# Shaping an antibody against RelE

The target is RelE from Bacillota, the mRNA-degrading endonuclease of the RelBE toxin-antitoxin system: MSYKIVLEKPAVKFLQKQPQAQRERLLRAIQGLPDNGDIKPMSGHSNLFRLRVGSYRVIYTIEGILLIVRVLTIGNRGDVYK

The starting binder is an antibody Fv: VH: QVQLTESGPGLVAPSQSLSITCTVSGFSLTDKEVHWVRQPPGKGLEWLVVIKDSGSTNYNSALKSRLSISKDNSKSQVFLKMNSLQTDDTAMYYCARQNPMNYWGQGTTLTVSS VL: DIELTQSPATLSVTPGDSVSLSCRASQSVDRELHWYQQKSHESPRLLIKYVWVPMSGIPSRFSGSGSGTDFTLSINSVETEDFGMYFCQQSLNWPHTFGGGTKLEIK

Structure prediction before any mutation:
């Protein structure tokens, strides 16, 4: 069984604002989740993870029973931690 | 598709050196780190060394005096060298990608014997 | 170095049994604990990372739990393809280390 990837509205809006090349780069990286990528668990959150893509950060959750990767937000370094 | 393939000498005499190559495809060595892990026959796994995408390295301290790792990004190859081989260095040697290691080669057997 | 102690060393079961494999760390590894399966004559396969995150394609009968120093891999209703070796591995500190393994075998 494989993971389903769901993009929340803030992530979709961020992607729509990016140049085409960067949007494609981000989408390829997101499609590799959760197996691939420069990933770290986020401190203080048992369920939050961060994927690094160059200067971008992708914040997501994993629903391990349902096999869902839910992308909550995307931003540049520093901006997504607010 | 991601693939790693180890190649090495198979049989080496004690006191000589090991040189084994990990050839990778489906990803760039400028993007992903590669680890070496060995497994003596019938025994567990021992982590040896990593070479990171940047080229920086971390070695298993117990073996650091005998190990060196390098890579050629353009050839998609990672090289492991181990000096002063003894019979207890006999093992299957694996290269693997990423932390934690999500892709492994098939391994190459090294036998150290007179 | 962080030592990982796996128990039991061997676990003999009948298909359909549910089992738990233990991994204990000599100091906290936080959530940087991963589980691998190795079948005869095969390379290790990453099953579960960061304690509980299943890798793609892993059967749902596998689950992980624990934190800090005590971790468990659970297999609900063991199937014949599950027999083999299981290793835990920590990635918090250099050098990375593996446990000694648990052999899951048919009774």
């Amino acid at each position: 069984m494989s993971y389903k990837i769901v993009l929340e509205k803030p992530a979709v809006k961020f992607l729509q604002k990016q140049p085409q090349a960067q949007r494609e780069r981000l989408l390829r990286a997101i499609q590799g989740l959760p197996d691939n990528g420069d990933i770290k668990p986020m401190s203080g959150h048992s369920n939050l993870f961060r994927l690094r893509v160059g200067s971008y950060r992708v914040i997501y959750t994993i629903e391990g029973i349902l096999l869902i990767v839910r992308v909550l937000t995307i931003g540049n370094r520093g901006d997504v931690y607010k | 598709q991601v693939q790693l393939t180890e190649s090495g000498p198979g049989l080496v005499a004690p006191s000589q050196s090991l040189s084994i190559t990990c050839t990778v495809s489906g990803f760039s060595l400028t993007d992903k780190e590669v680890h070496w892990v060995r497994q003596p026959p019938g025994k567990g796994l021992e982590w040896l060394v990593v070479i990171k995408d940047s080229g920086s390295t971390n070695y298993n301290s117990a073996l650091k005096s005998r190990l060196s790792i390098s890579k050629d990004n353009s050839k998609s190859q990672v090289f492991l060298k181990m000096n002063s081989l003894q019979t207890d260095d006999t093992a299957m040697y694996y290269c693997a990608r990423q932390n934690p290691m999500n892709y492994w080669g098939q391994g190459t057997t090294l036998t150290v014997s007179s | 170095d962080i030592e990982l102690t796996q128990s039991p060393a061997t676990l003999s079961v009948t298909p359909g049994d549910s089992v738990s494999l233990s991994c204990r760390a000599s100091q906290s590894v936080d959530r940087e604990l991963h589980w691998y399966q190795q079948k005869s004559h095969e390379s290790p396969r990453l099953l579960i990372k960061y304690v509980w995150v299943p890798m793609s394609g892993i059967p749902s009968r596998f689950s992980g739990s624990g934190s800090g120093t005590d971790f468990t891999l659970s297999i609900n209703s063991v199937e014949t393809e599950d027999f083999g070796m299981y290793f835990c591995q920590q990635s918090l500190n250099w050098p990375h280390t593996f446990g000694g393994g648990t052999k899951l075998e048919i009774k």

Heavy- and light-chain residues carry H: and L:, target residues have no prefix, and numbering is sequential along each chain. Every structure and binding outcome here comes from computational prediction rather than measurement.

The site joins a loop around D35 and N36 to a hydrophobic strand surface that includes P41, F49 and I62. At the start, CDR-H3 hydrogen-bonds to that loop, CDR-L1 reaches the backbone of M42, H45 and S46, and CDR-L2 spans loop, strands and N-terminus. Each round mutates the parent sequence, the best design so far.

## H:Y103L and L:R31H

What happens with leucine in CDR-H3 and histidine in CDR-L1? Computed binding goes down, and the parent sequence stays. L:H31 rests against S46 without arginine's hydrogen bonds to the target backbone. H:L103 loses a faint touch on N36, and H:Q98 lets go of D35. Either mutation could be responsible.

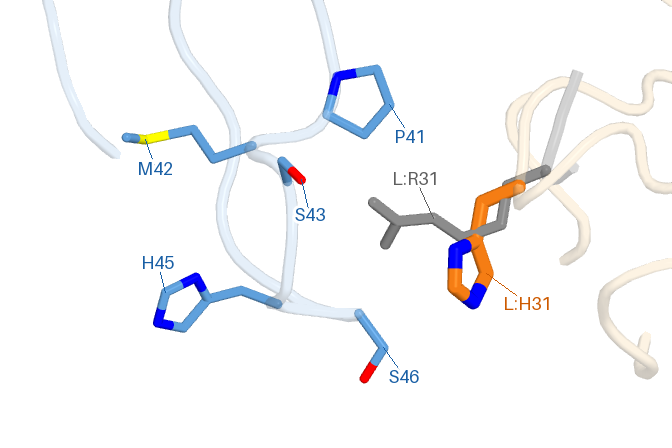
L:R31H near M42, H45 and S46, with the old side chain gray, the new one orange and target residues blue. Here and below, any dashes link polar atoms that lie close in one sampled model; the text counts only contacts that most of the models share.

## L:S56F

Can phenylalanine replace this CDR-L2 serine? The variant is far less likely to bind, by the model, and is dropped. Serine hydrogen-bonds to D35 through both backbone and side chain; with phenylalanine, no reliable complex emerges. The position probably needs a polar group.

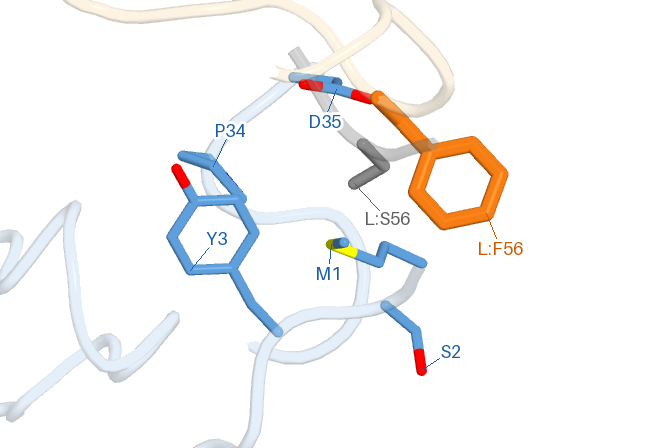
L:S56F beside Y3, P34 and D35.

## L:V53I

What does one extra carbon do in CDR-L2? It gives a poorer predicted binder, so valine stays. Isoleucine keeps valine's packing against F49 and I62 and adds P34. These contacts do not explain the decline.

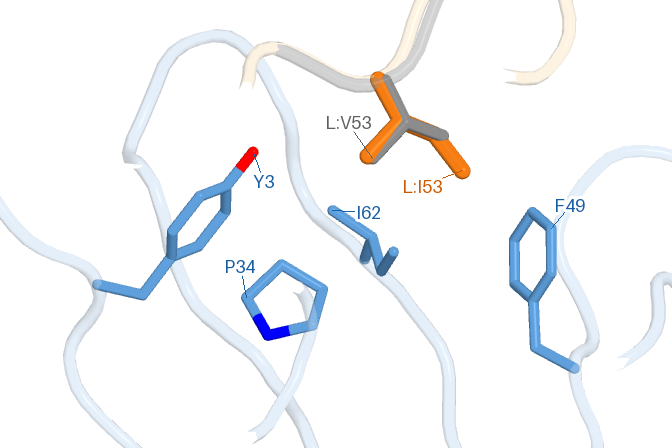
L:V53I among P34, F49 and I62.

## L:E32Y

How does tyrosine fare in place of this CDR-L1 glutamate? Computed binding goes up, and the variant becomes the parent sequence. Glutamate has no lasting partner, whereas tyrosine lies against P41, although L:R31 loses its hydrogen bond to S46. Aromatic rings pack well on proline, which may contribute.

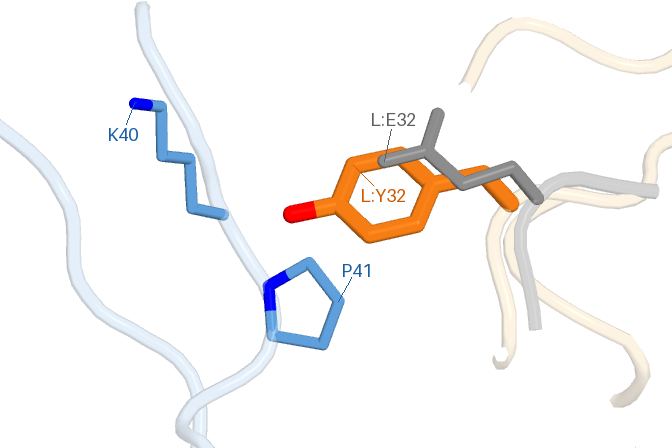
L:E32Y next to K40 and P41.

## L:Y50F, L:M55L and L:S56N

What follows from three conservative mutations in CDR-L2? Together they are predicted to boost binding, and all are carried forward. L:F50 trades tyrosine's hydrogen bond to the I39 backbone for packing on that residue, keeping P41 and F49. L:L55 leans on D35 as methionine does.

L:N56 preserves the bonds to D35, touches S2 and adds a hydrogen bond to the Y3 backbone. That bridge is a plausible benefit, but no mutation is tested alone.

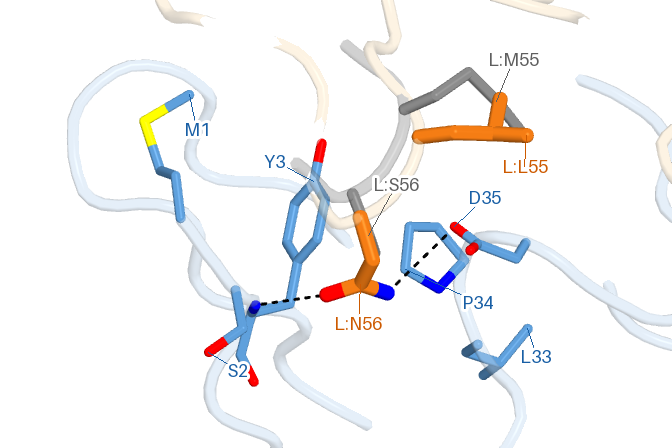
L:S56N and L:M55L with S2, Y3 and D35.

## L:F50I

Will another hydrophobic side chain serve at L:50? Computed binding falls sharply, and phenylalanine stays. Its ring covers I39, P41 and F49, while the isoleucine variant cannot be placed with confidence. A broad, flat side chain seems to matter.

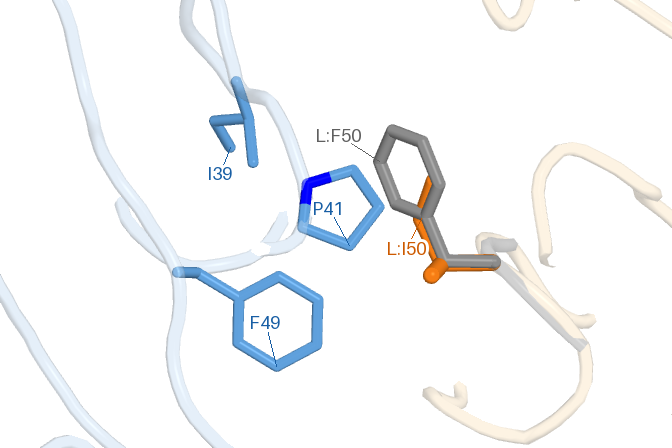
L:F50I laid onto the parent's pose, by I39, P41 and F49.

## L:V53T

What if L:53 keeps its shape but gains a hydroxyl? The result is a much poorer predicted binder and is discarded. Valine sits against P34, F49 and I62; threonine yields no dependable pose. Burying a polar group among those nonpolar neighbours is probably costly.

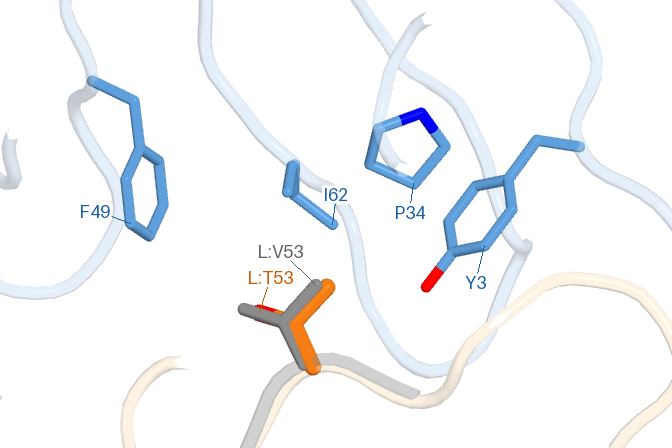
L:V53T overlaid on the parent's pose, with P34, F49 and I62.

## H:K32R and L:L55H

How about arginine in CDR-H1 with histidine in CDR-L2? The pair is predicted to diminish binding greatly, and neither is kept. In the parent sequence, H:K32 only grazes G37 and L:L55 packs against D35. The variant has no convincing placement, so contacts cannot apportion the blame.

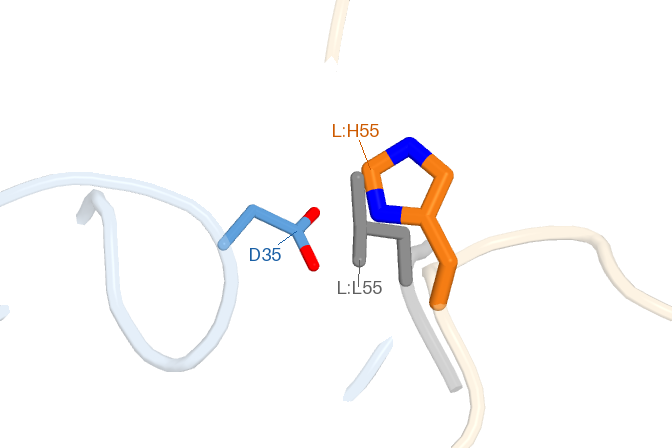
L:L55H beside D35.

## L:L55V

Does a shorter side chain matter at L:55? Computed binding drops steeply, so leucine remains. Both residues touch D35, leaving the loss unexplained by contacts. Perhaps valine's branching near the backbone suits this loop less than leucine or methionine does.

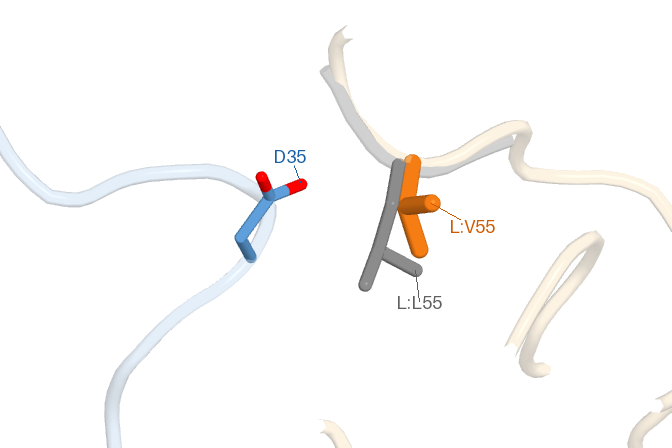
L:L55V next to D35.

## H:Q98T, L:F50V and L:L55K

What do threonine, valine and lysine do together? By the model, they make binding far less likely, and the parent sequence stands. No credible complex remains to show H:Q98's bonds to the D35 and G37 backbone, or the packing at L:50 and L:55, being replaced. Given L:F50I, losing the ring may be enough, though all three could contribute.

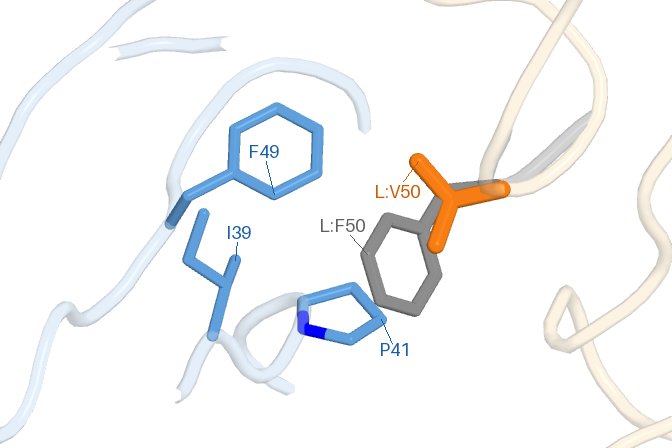
L:F50V laid onto the parent's pose, near I39, P41 and F49.

## L:F50L and L:N56D

Can leucine and aspartate fill these CDR-L2 positions? They make a far poorer predicted binder, which is set aside with its pose uncertain. Leucine removes the ring covering P41 and F49. Aspartate removes the donor to the Y3 backbone and would bring negative charge near D35. Either could hurt.

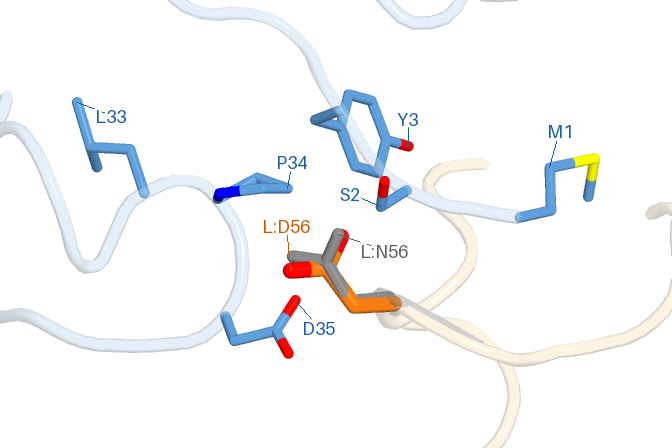
L:N56D overlaid on the parent's pose, with S2, Y3 and D35.

## H:Q98S and L:N56I

What if two amides become serine and isoleucine? Computed binding goes far down, and both amides stay. H:S98 loses glutamine's hold on D35, N36 and G37. L:I56 packs against Y3, P34 and D35 and keeps its backbone bond, but forfeits the side-chain hydrogen bonds. The added packing apparently cannot cover the combined losses.

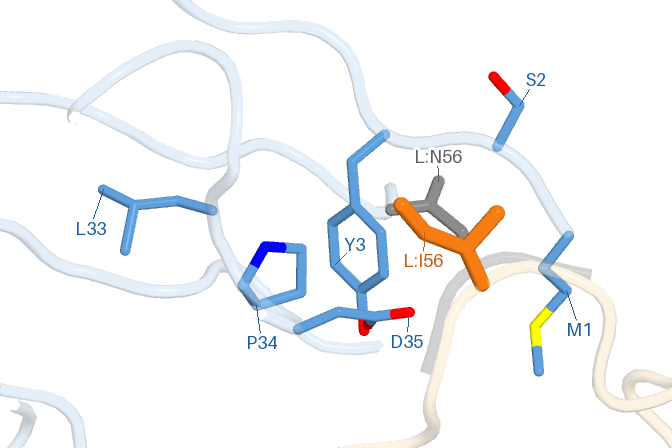
L:N56I among Y3, P34 and D35.

## L:Y32D

How does a short acid compare with tyrosine at L:32? Computed binding is about unchanged, and the parent sequence keeps tyrosine. Aspartate only brushes P41, so ring packing appears dispensable. The earlier gain over glutamate is therefore hard to attribute simply to packing or charge removal.

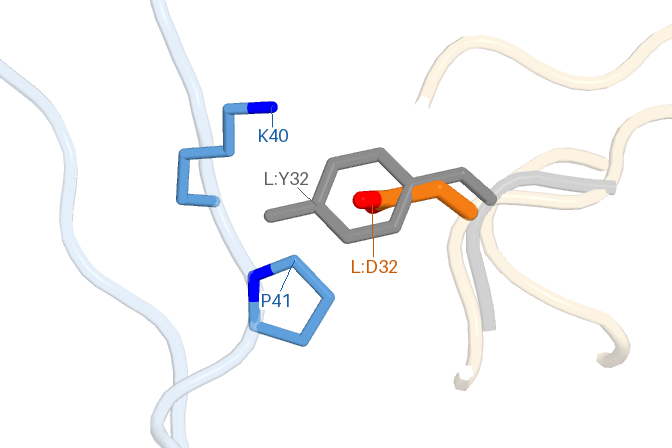
L:Y32D beside K40 and P41.

## H:K32N and L:R31Q

What comes of turning two positive residues into amides? The variant is a better predicted binder and becomes the parent sequence. L:Q31 keeps the P41 contact and H45 backbone bond, loses the M42 bond and packs against S46. H:N32 gives up a marginal touch on G37.

Elsewhere, H:D53 forms a salt bridge with R52, and L:N56 settles against Y3. The benefit may thus be indirect, and neither mutation can claim it alone.

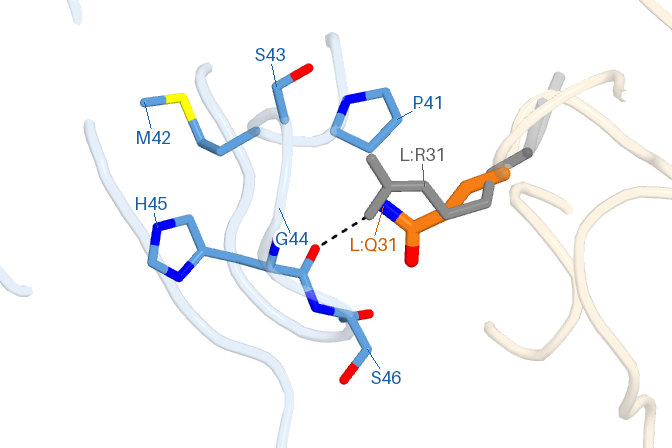
L:R31Q with P41, M42, H45 and S46.

## H:Q98R, L:Y32E and L:N56S

Suppose arginine enters CDR-H3 while two light-chain positions revert: what then? The combination is predicted to diminish binding severely and is rejected. H:R98 touches G37 instead of D35 and N36, H:Y103 loses its bond to N36, and L:S56 holds D35 without reaching Y3. L:E32 swaps P41 packing for a salt bridge with K40, seemingly too little compensation.

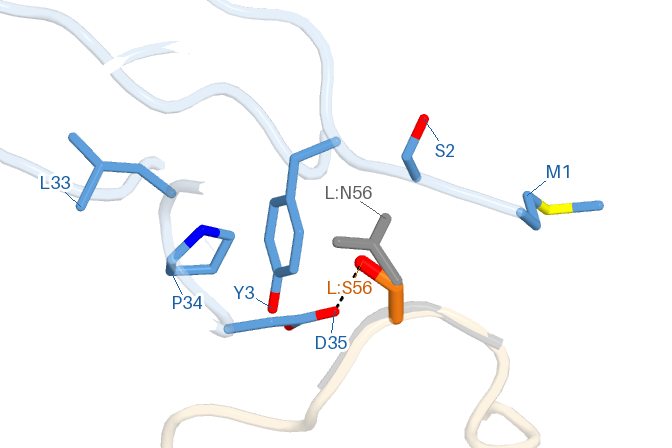
L:N56S near Y3 and D35.

## L:D30F, L:V53I and L:P54Y

What does more bulk across CDR-L1 and CDR-L2 bring? Computed binding plunges, no trustworthy pose emerges, and the parent sequence is retained. L:D30 has no steady partner to lose, but L:V53I was already unfavourable alone. Replacing L:P54, whose backbone bonds to Y3, may also loosen the loop. Their effects cannot be separated.

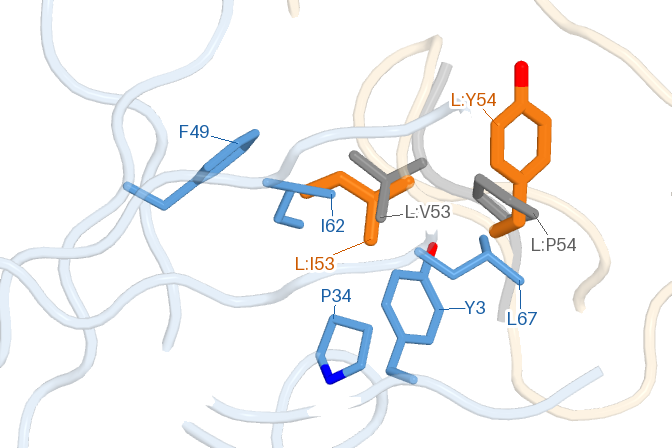
L:V53I and L:P54Y laid onto the parent's pose, with Y3, P34, F49, I62 and L67.

## What RelE wants from a binder

The best design, a far better predicted binder than the start, carries H:K32N, L:R31Q, L:E32Y, L:Y50F, L:M55L and L:S56N: VH: QVQLTESGPGLVAPSQSLSITCTVSGFSLTDNEVHWVRQPPGKGLEWLVVIKDSGSTNYNSALKSRLSISKDNSKSQVFLKMNSLQTDDTAMYYCARQNPMNYWGQGTTLTVSS VL: DIELTQSPATLSVTPGDSVSLSCRASQSVDQYLHWYQQKSHESPRLLIKFVWVPLNGIPSRFSGSGSGTDFTLSINSVETEDFGMYFCQQSLNWPHTFGGGTKLEIK

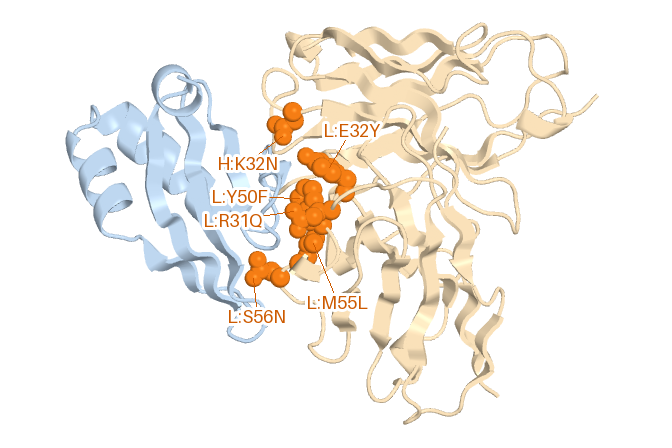
The final complex, with RelE pale blue, the binder pale orange and side chains that differ from the start as orange spheres.

On the hydrophobic strands, the predictions favor an aromatic ring at L:50 and valine at L:53, alongside the unmutated L:W52. Around D35 and N36, they favor leucine at L:55, asparagine at L:56 bridging to Y3, and glutamine at H:98, with further hydrogen bonds from H:R97, H:Y103 and L:K49. Neutral amides at L:31 and H:32 are favored as a pair, while L:32 accepts tyrosine or aspartate.

The predictions disfavor aliphatic residues at L:50, a larger or polar residue at L:53, valine at L:55 and hydrophobic side chains at L:56. Histidine or lysine at L:55, aspartate at L:56 and replacements of H:Q98 also look risky, though they appear only alongside other mutations.